# Building an interface around one phenylalanine

A phenylalanine sits on a helix of our target, a DUF6508 domain-containing protein from Evansella. Several side chains of the starting design, a 71-residue minibinder, gather around its ring.

Target: MKNIKEVISYLKYFEDEYRTFYHWDPHERSSEGNIKLSYPKYDDRLNCFINAIYKSGLLMDDYAAHYKGGFTGLTPEKISAADIKELRGMLTFIIRAERFSEGSWAHAAKDKLFYYILKRLNELYKKKK

Starting binder: NDVEFKDEYELEKYRQDAFVMADYLSQNGLDVAFYREEHIEIFKEFVKENDGNLDSELFLEKVEEYFKRHQ

In silico complex, binder last:
């Protein structure tokens, strides 16, 4: 795994209760006037964080075997007790959920899920060292 | 690519349903990113066919039927 320190450095970013993580652009409409499906426009630093995650080696192709809790299972108590494989599973679930459920990253940022995951990652990273 | 909504209410309901369904997929050990175009279309048609009333067991049956047919 690479760039773990860079990933963990985002703790302060996600801890900020007043930070704006995303916004929605005005709706795009078809020729019939219907609203087209879109994604949120994420803050530039949030996009940098996602890129750091992709480069870190933290994501797991088989994550669904290591975490089966969905968003409902992403509680502070469950995250704080996760081992490294379950934590990577939680992270991978959130990252991949954006394509299926637009705004999943916004939810994770706003409800401090990324913060709790990074906090736990930092604890596990310090233990290993 | 062709999912459109009459108004903001229908769009918001779709987004809420997708969020809930991501929950169910994960809880059943399914990768939310395994979606190819077809799987996304299955979900969109399911939402339309059920008038926005999501039944997770029925949706999972449709997904399983799709995989059986395309094995």
């Amino acid at each position: 795994m690479k760039n773990i320190k860079e990933v963990i450095s985002y703790l302060k970013y996600f801890e900020d209760e007043y930070r704006t993580f995303y916004h929605w652009d005005p709706h795009e409409r078809s020729s019939e006037g219907n609203i087209k499906l879109s994604y949120p426009k994420y803050d530039d630093r949030l996009n940098c964080f996602i890129n750091a995650i992709y480069k870190s080696g933290l994501l797991m192709d088989d994550y669904a075997a290591h975490y089966k809790g969905g968003f409902t299972g992403l509680t502070p108590e469950k995250i704080s007790a996760a081992d490294i494989k379950e934590l990577r599973g939680m992270l991978t679930f959130i990252i991949r959920a954006e394509r299926f459920s637009e705004g999943s990253w916004a939810h994770a940022a706003k409800d401090k899920l990324f913060y709790y995951i990074l906090k736990r990652l930092n604890e596990l990273y310090k233990k290993k060292k | 690519n062709d999912v459109e909504f009459k108004d903001e209410y229908e769009l918001e309901k779709y987004r809420q349903d997708a969020f809930v369904m991501a929950d169910y997929l994960s809880q059943n050990g399914l990768d939310v990113a395994f979606y190819r175009e077809e799987h996304i279309e299955i979900f969109k048609e399911f939402v339309k066919e059920n008038d926005g009333n999501l039944d997770s067991e029925l949706f999972l049956e449709k997904v399983e039927e799709y995989f059986k047919r395309h094995q």

That phenylalanine is the target's F100. All structures and binding outcomes here are computational estimates, and none has been measured. Each variant is compared with the best design so far, the reference, and every swap is in the binder.

## The first helix and neighboring loops

Q: Loop residue D7 grazes target I35, while D23 in helix 1 hydrogen-bonds to target T72 and the F71 backbone. Does D7->E + D23->Y weaken or strengthen the grip?

A: It weakens the predicted grip, and no reliable bound structure emerges. Bulky tyrosine probably cannot reproduce aspartate's hydrogen bonds, though D7->E may contribute.

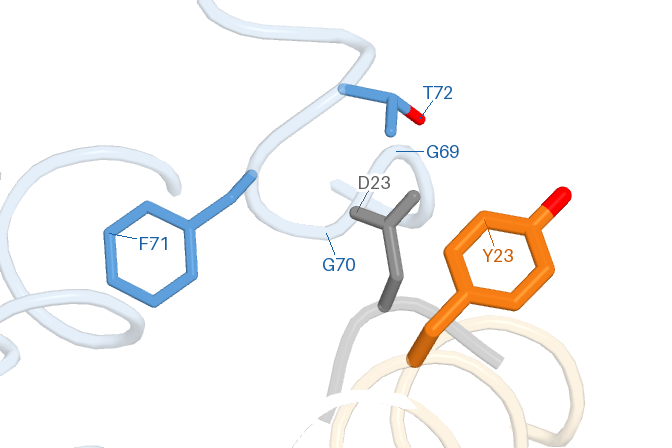
D23->Y near target G69, G70, F71 and T72, with the old side chain gray, the new one orange and target residues blue. Throughout, dashed lines are the polar contacts of just the one model drawn; only those that persist from model to model count as bonds in the text.

Q: Q16 in helix 1 has no steady target contact, and loop residue L30 brushes target Y63 and A64. Would Q16->K + L30->K hurt binding?

A: No, predicted binding improves, and this becomes the reference. Neither lysine adds a contact. They may suit exposed positions on an acidic binder.

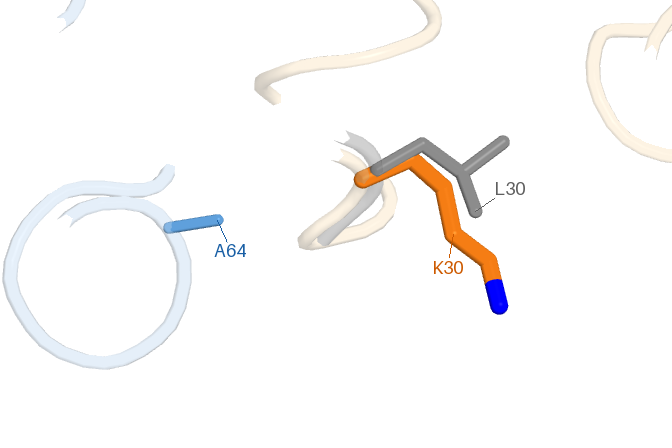
L30->K beside target A64.

Q: L11 in helix 1 skims target H27, I35 and L37, and K30 skims Y63 and A64. Is L11->M + K30->V bad news?

A: Yes, predicted binding suffers badly. M11 settles against target I35 and L37, V30 grazes only Y63, and binder E4 loses its hydrogen bond to target S30. Branched valine may suit the loop poorly, but neither swap is isolated.

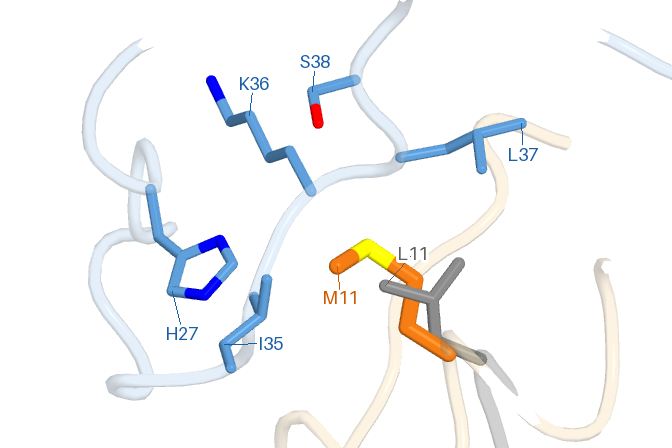
L11->M among target H27, I35, K36, L37 and S38.

Q: L25 in helix 1 rests against target F100. Does L25->Y lose affinity?

A: No, it gains predicted affinity and becomes the reference. Y25 also meets F100, while a few contacts elsewhere come and go. Aromatic rings can pair well, but the contacts don't clearly explain the gain.

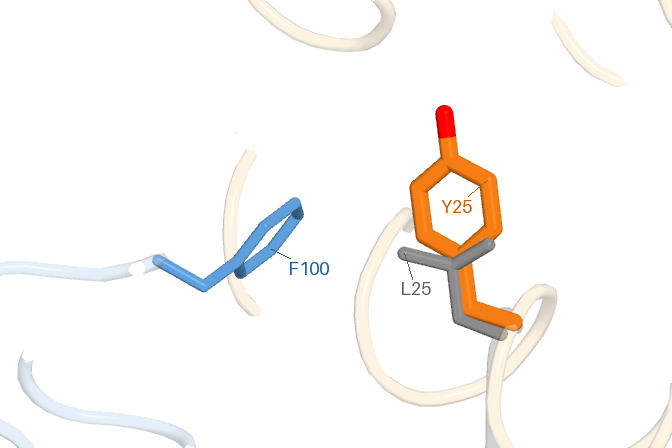
L25->Y beside target F100.

Q: In helix 1, E8 hydrogen-bonds to target H27 and leans on I35, while A18 grazes F100 and S101. Does E8->D + A18->P loosen or tighten the grip?

A: It loosens the predicted grip greatly, leaving no dependable binding pose. Proline likely disrupts the helix, and the shorter aspartate may add to the damage.

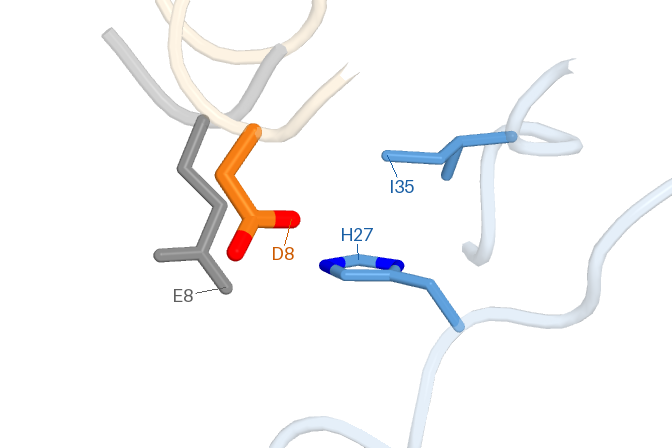
E8->D near target H27 and I35.

Q: Neither D17 in helix 1 nor E64 in helix 3 steadily touches the target. Would D17->N + E64->K hurt?

A: No, predicted binding improves, giving a new reference. Both positions remain out of contact, and binder Y25 slips off target F100. Reduced negative charge may help indirectly.

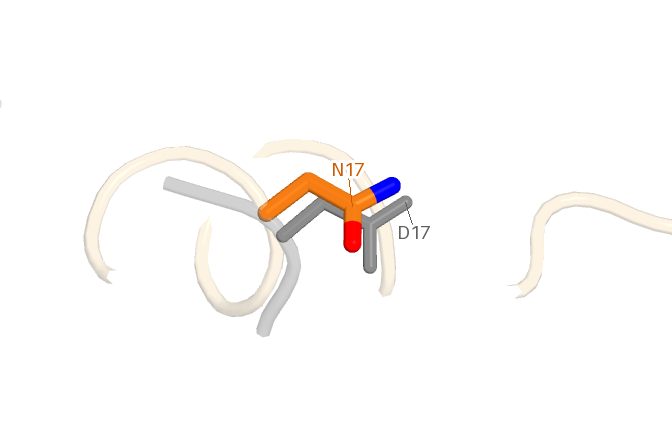
D17->N, with no target residue close enough to draw.

## The aromatic center and its rim

Q: K30 brushes target Y63 and A64, and H39 in helix 2 lies against F100. Is K30->L + H39->V bad news?

A: Yes, predicted binding suffers. Both new residues keep those contacts, though binder A22 loses target F71. Giving up the lysine or the histidine ring could be responsible.

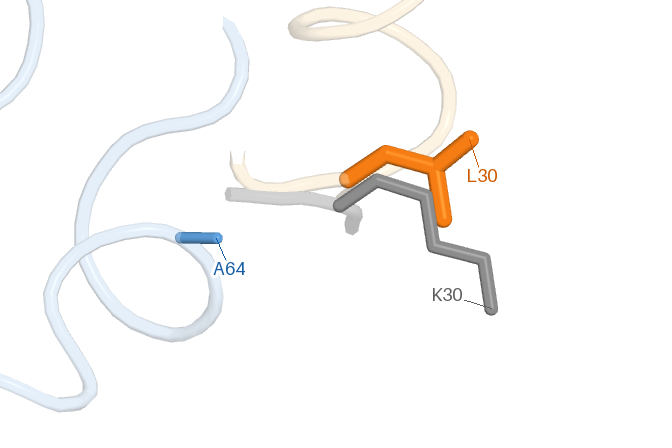
K30->L beside target A64.

Q: Loop residue V3 touches target L37 and pairs with its backbone, while A22 in helix 1 nestles against F71 and F100. Does V3->S + A22->G lose affinity?

A: Yes, predicted affinity falls sharply. S3 keeps valine's contacts, but G22 only grazes F100. Losing alanine's methyl plausibly leaves a gap and loosens the helix, although serine may share the blame.

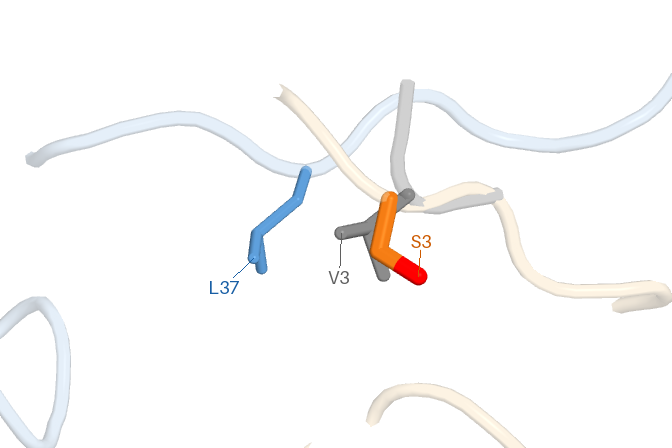
V3->S beside target L37.

Q: A22 meets target F71 and F100, while R36 in helix 2 lies on F100 and forms a salt bridge with E102. Does A22->D + R36->A weaken or strengthen binding?

A: It greatly weakens predicted binding. D22 touches target F71 and F93 and hydrogen-bonds to S101, while A36 keeps F100 but loses the bridge. A charge among aromatic rings and a missing ion pair are both plausible costs.

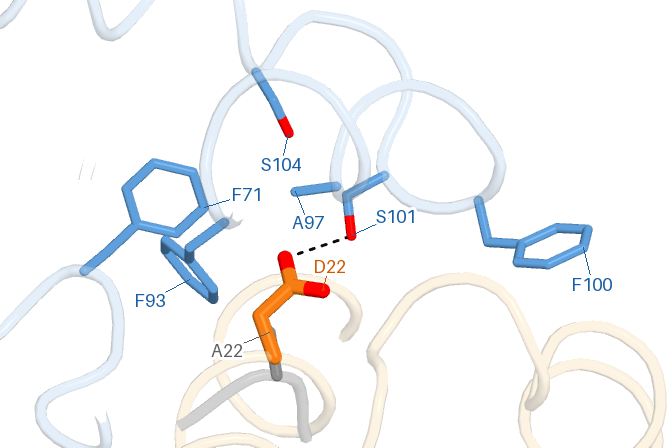
A22->D among target F71, F93, A97, F100, S101 and S104.

Q: Loop residue D31 hydrogen-bonds to target Y63 and forms a salt bridge with R96. Would D31->M hurt the grip?

A: Yes, the predicted grip weakens severely. M31 still touches Y63 but makes neither polar bond, and neighboring binder residues V32 and A33 lose contacts. The carboxylate appears to anchor this loop.

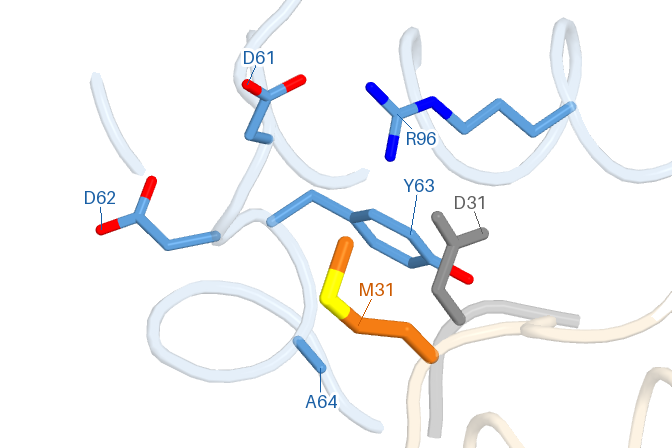
D31->M near target Y63, A64 and R96.

## The edges of the site

Q: Loop residue F5 pairs with the backbone of target I35 and leans on L37. Is F5->W bad news?

A: Yes, predicted binding drops. W5 retains the backbone bond but loses L37, suggesting that the larger ring fits less well.

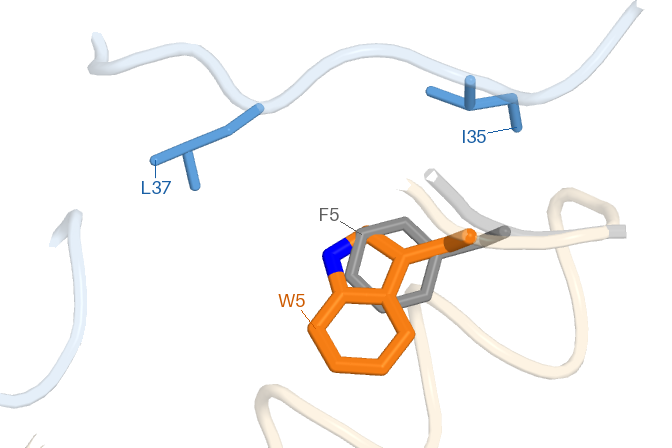
F5->W beside target I35 and L37.

Q: Q27 in helix 1 just reaches target K68. Does Q27->M lose affinity?

A: No, predicted affinity is about the same, so the reference stays. M27 touches K68 just as lightly, and this position seems to contribute little.

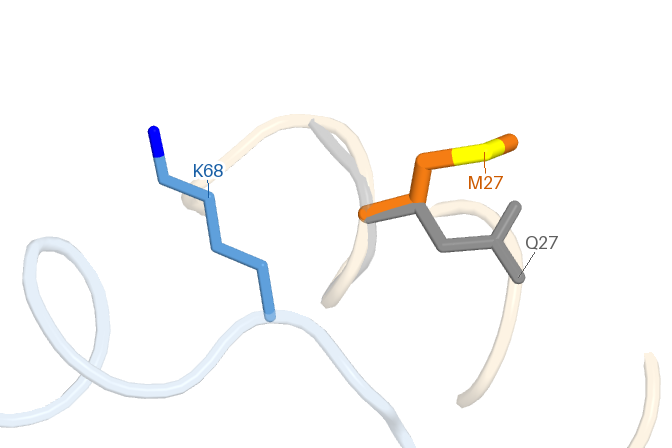
Q27->M near target K68.

Q: E8 hydrogen-bonds to target H27 and rests against both H27 and I35. Does E8->L weaken or strengthen the grip?

A: Neither, the predicted grip is essentially unchanged, and the reference stays. L8 gives up the hydrogen bond but still touches both residues, so packing may be enough here.

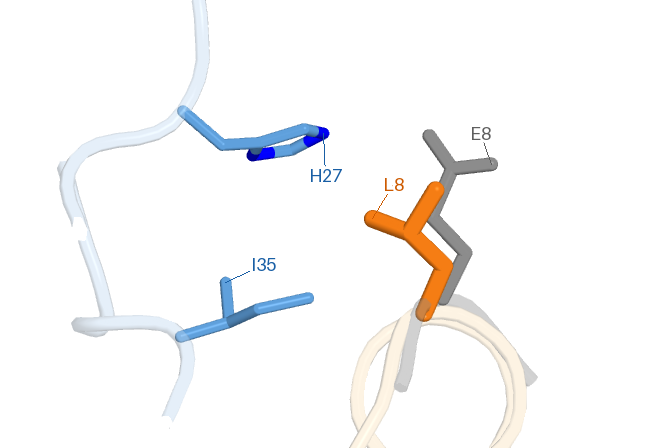
E8->L beside target H27 and I35.

## Where the helices face the target

Q: A18 grazes target F100 and S101, and A33 in helix 2 sits against R96 and R99. Would A18->F + A33->E hurt binding?

A: Yes, predicted binding weakens greatly. F18 presses against F100 and S101, and E33 gains a salt bridge to R99, but binder D31 and Y35 lose packing on target R96 and F100, respectively. The larger side chains may displace their neighbors.

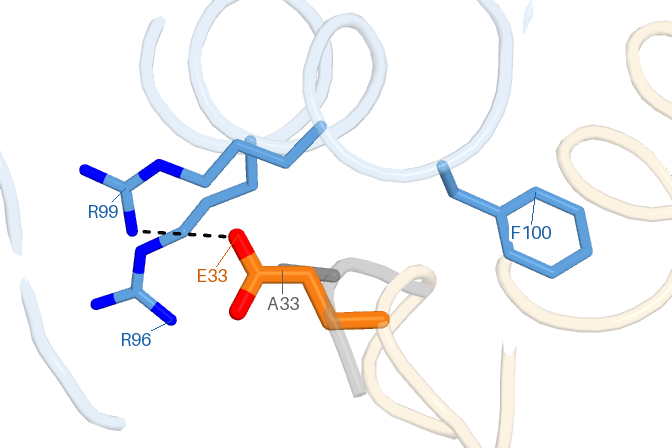
A33->E near target R96, R99 and F100.

Q: D23 hydrogen-bonds to the backbone of target F71 and T72, and to T72's side chain. Is D23->P bad news?

A: Yes, predicted binding suffers heavily, with no credible docked arrangement. Proline's ring cannot make those bonds and probably distorts helix 1 too.

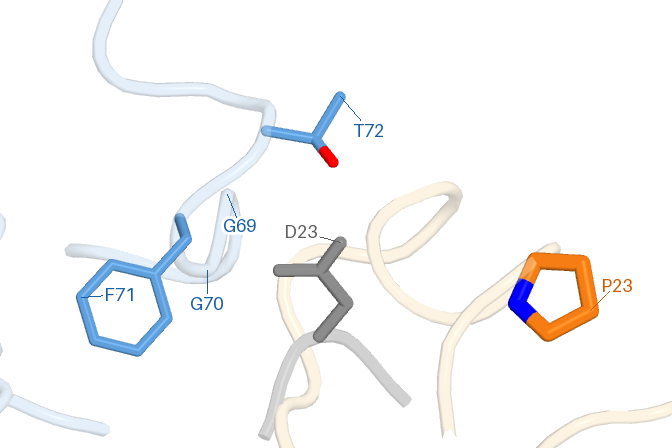
D23->P, laid onto the earlier design's pose, near target G69, G70, F71 and T72.

Q: R15 in helix 1 lies against target W24. Does R15->L lose affinity?

A: Yes, much of the predicted affinity is lost, and the bound pose becomes uncertain. Arginine's long, positively charged side chain may suit the tryptophan ring in a way leucine cannot.

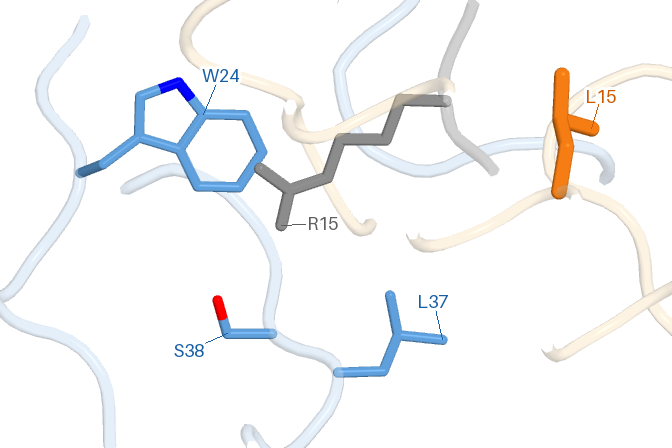
R15->L, laid onto the earlier design's pose, near target W24, L37 and S38.

Q: L11 skims target H27, I35 and L37. Does L11->S loosen or tighten the grip?

A: Neither, predicted binding holds about steady, and the reference stays. S11 still brushes H27 and I35. A large hydrophobic side chain seems unnecessary here.

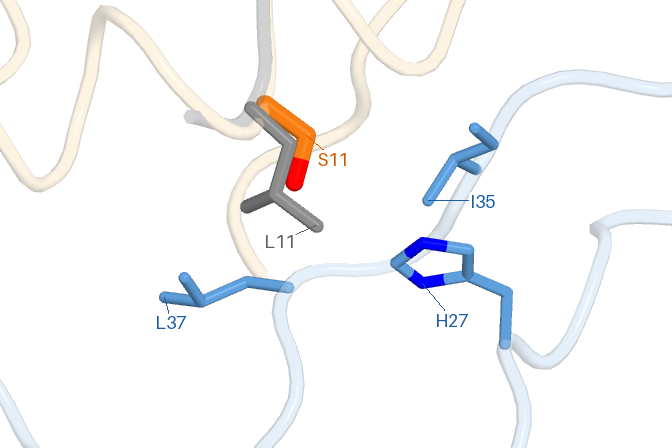
L11->S near target H27, I35 and L37.

Q: A18 lightly touches target F100 and S101, and F34 in helix 2 grazes R96. Would A18->L + F34->Y hurt?

A: Yes, predicted binding weakens. L18 makes fuller contact with F100 and S101, while Y34 still only grazes R96. Crowding at position 18 would fit the phenylalanine result too, but neither swap there comes alone.

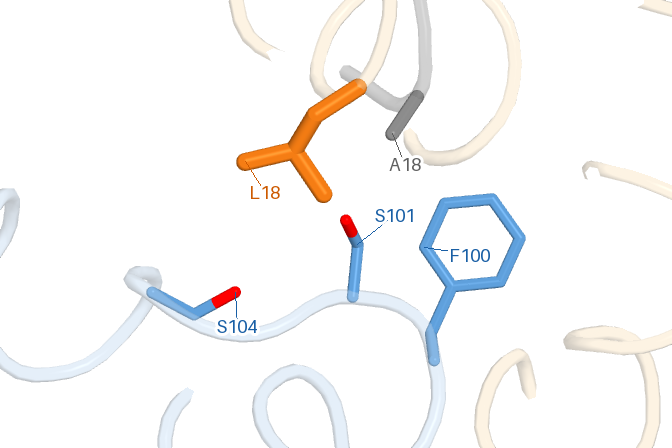
A18->L near target F100, S101 and S104.

## What this target wants

The best design carries Q16->K + D17->N + L25->Y + L30->K + E64->K. Its predicted binding is far better than the start's, and its interface is modelled with confidence.

Final binder: NDVEFKDEYELEKYRKNAFVMADYYSQNGKDVAFYREEHIEIFKEFVKENDGNLDSELFLEKVKEYFKRHQ

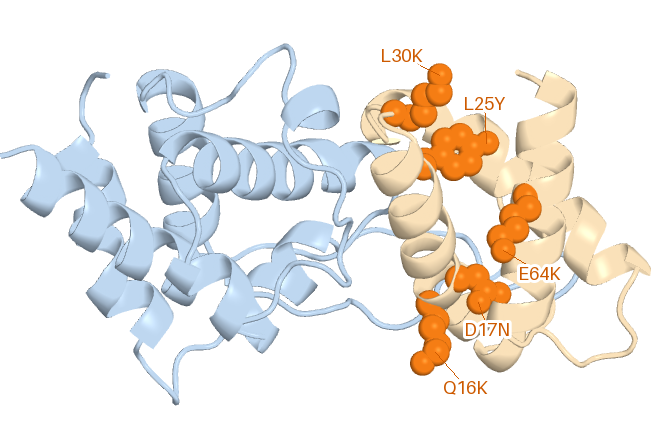
The final complex, with the target pale blue, the binder pale orange and side chains that differ from the start as orange spheres.

The predictions favor surrounding target F100, here with binder M21, A22, V32, Y35, R36 and H39. Binder Y25 helps, though its contact with the ring does not persist. Alanine looks safest at binder positions 18, 22 and 33, with the caveat that every swap there has a partner.

Around that center, the predictions favor binder D31 facing target Y63 and R96, D23 bonding to the target's F71 and T72 loop, and R15 against target W24. Binder R36 adds a salt bridge to target E102. Binder V3 and F5 pair with the target backbone at L37 and I35, and phenylalanine is preferred to tryptophan at position 5.

Binder positions 8, 11 and 27 tolerate the single swaps tried, and less negative charge away from the main contacts appears helpful. The predictions argue against proline in helix 1, hydrophobic replacements for the charged anchors, and extra bulk near F100 at position 18, even when it adds contacts.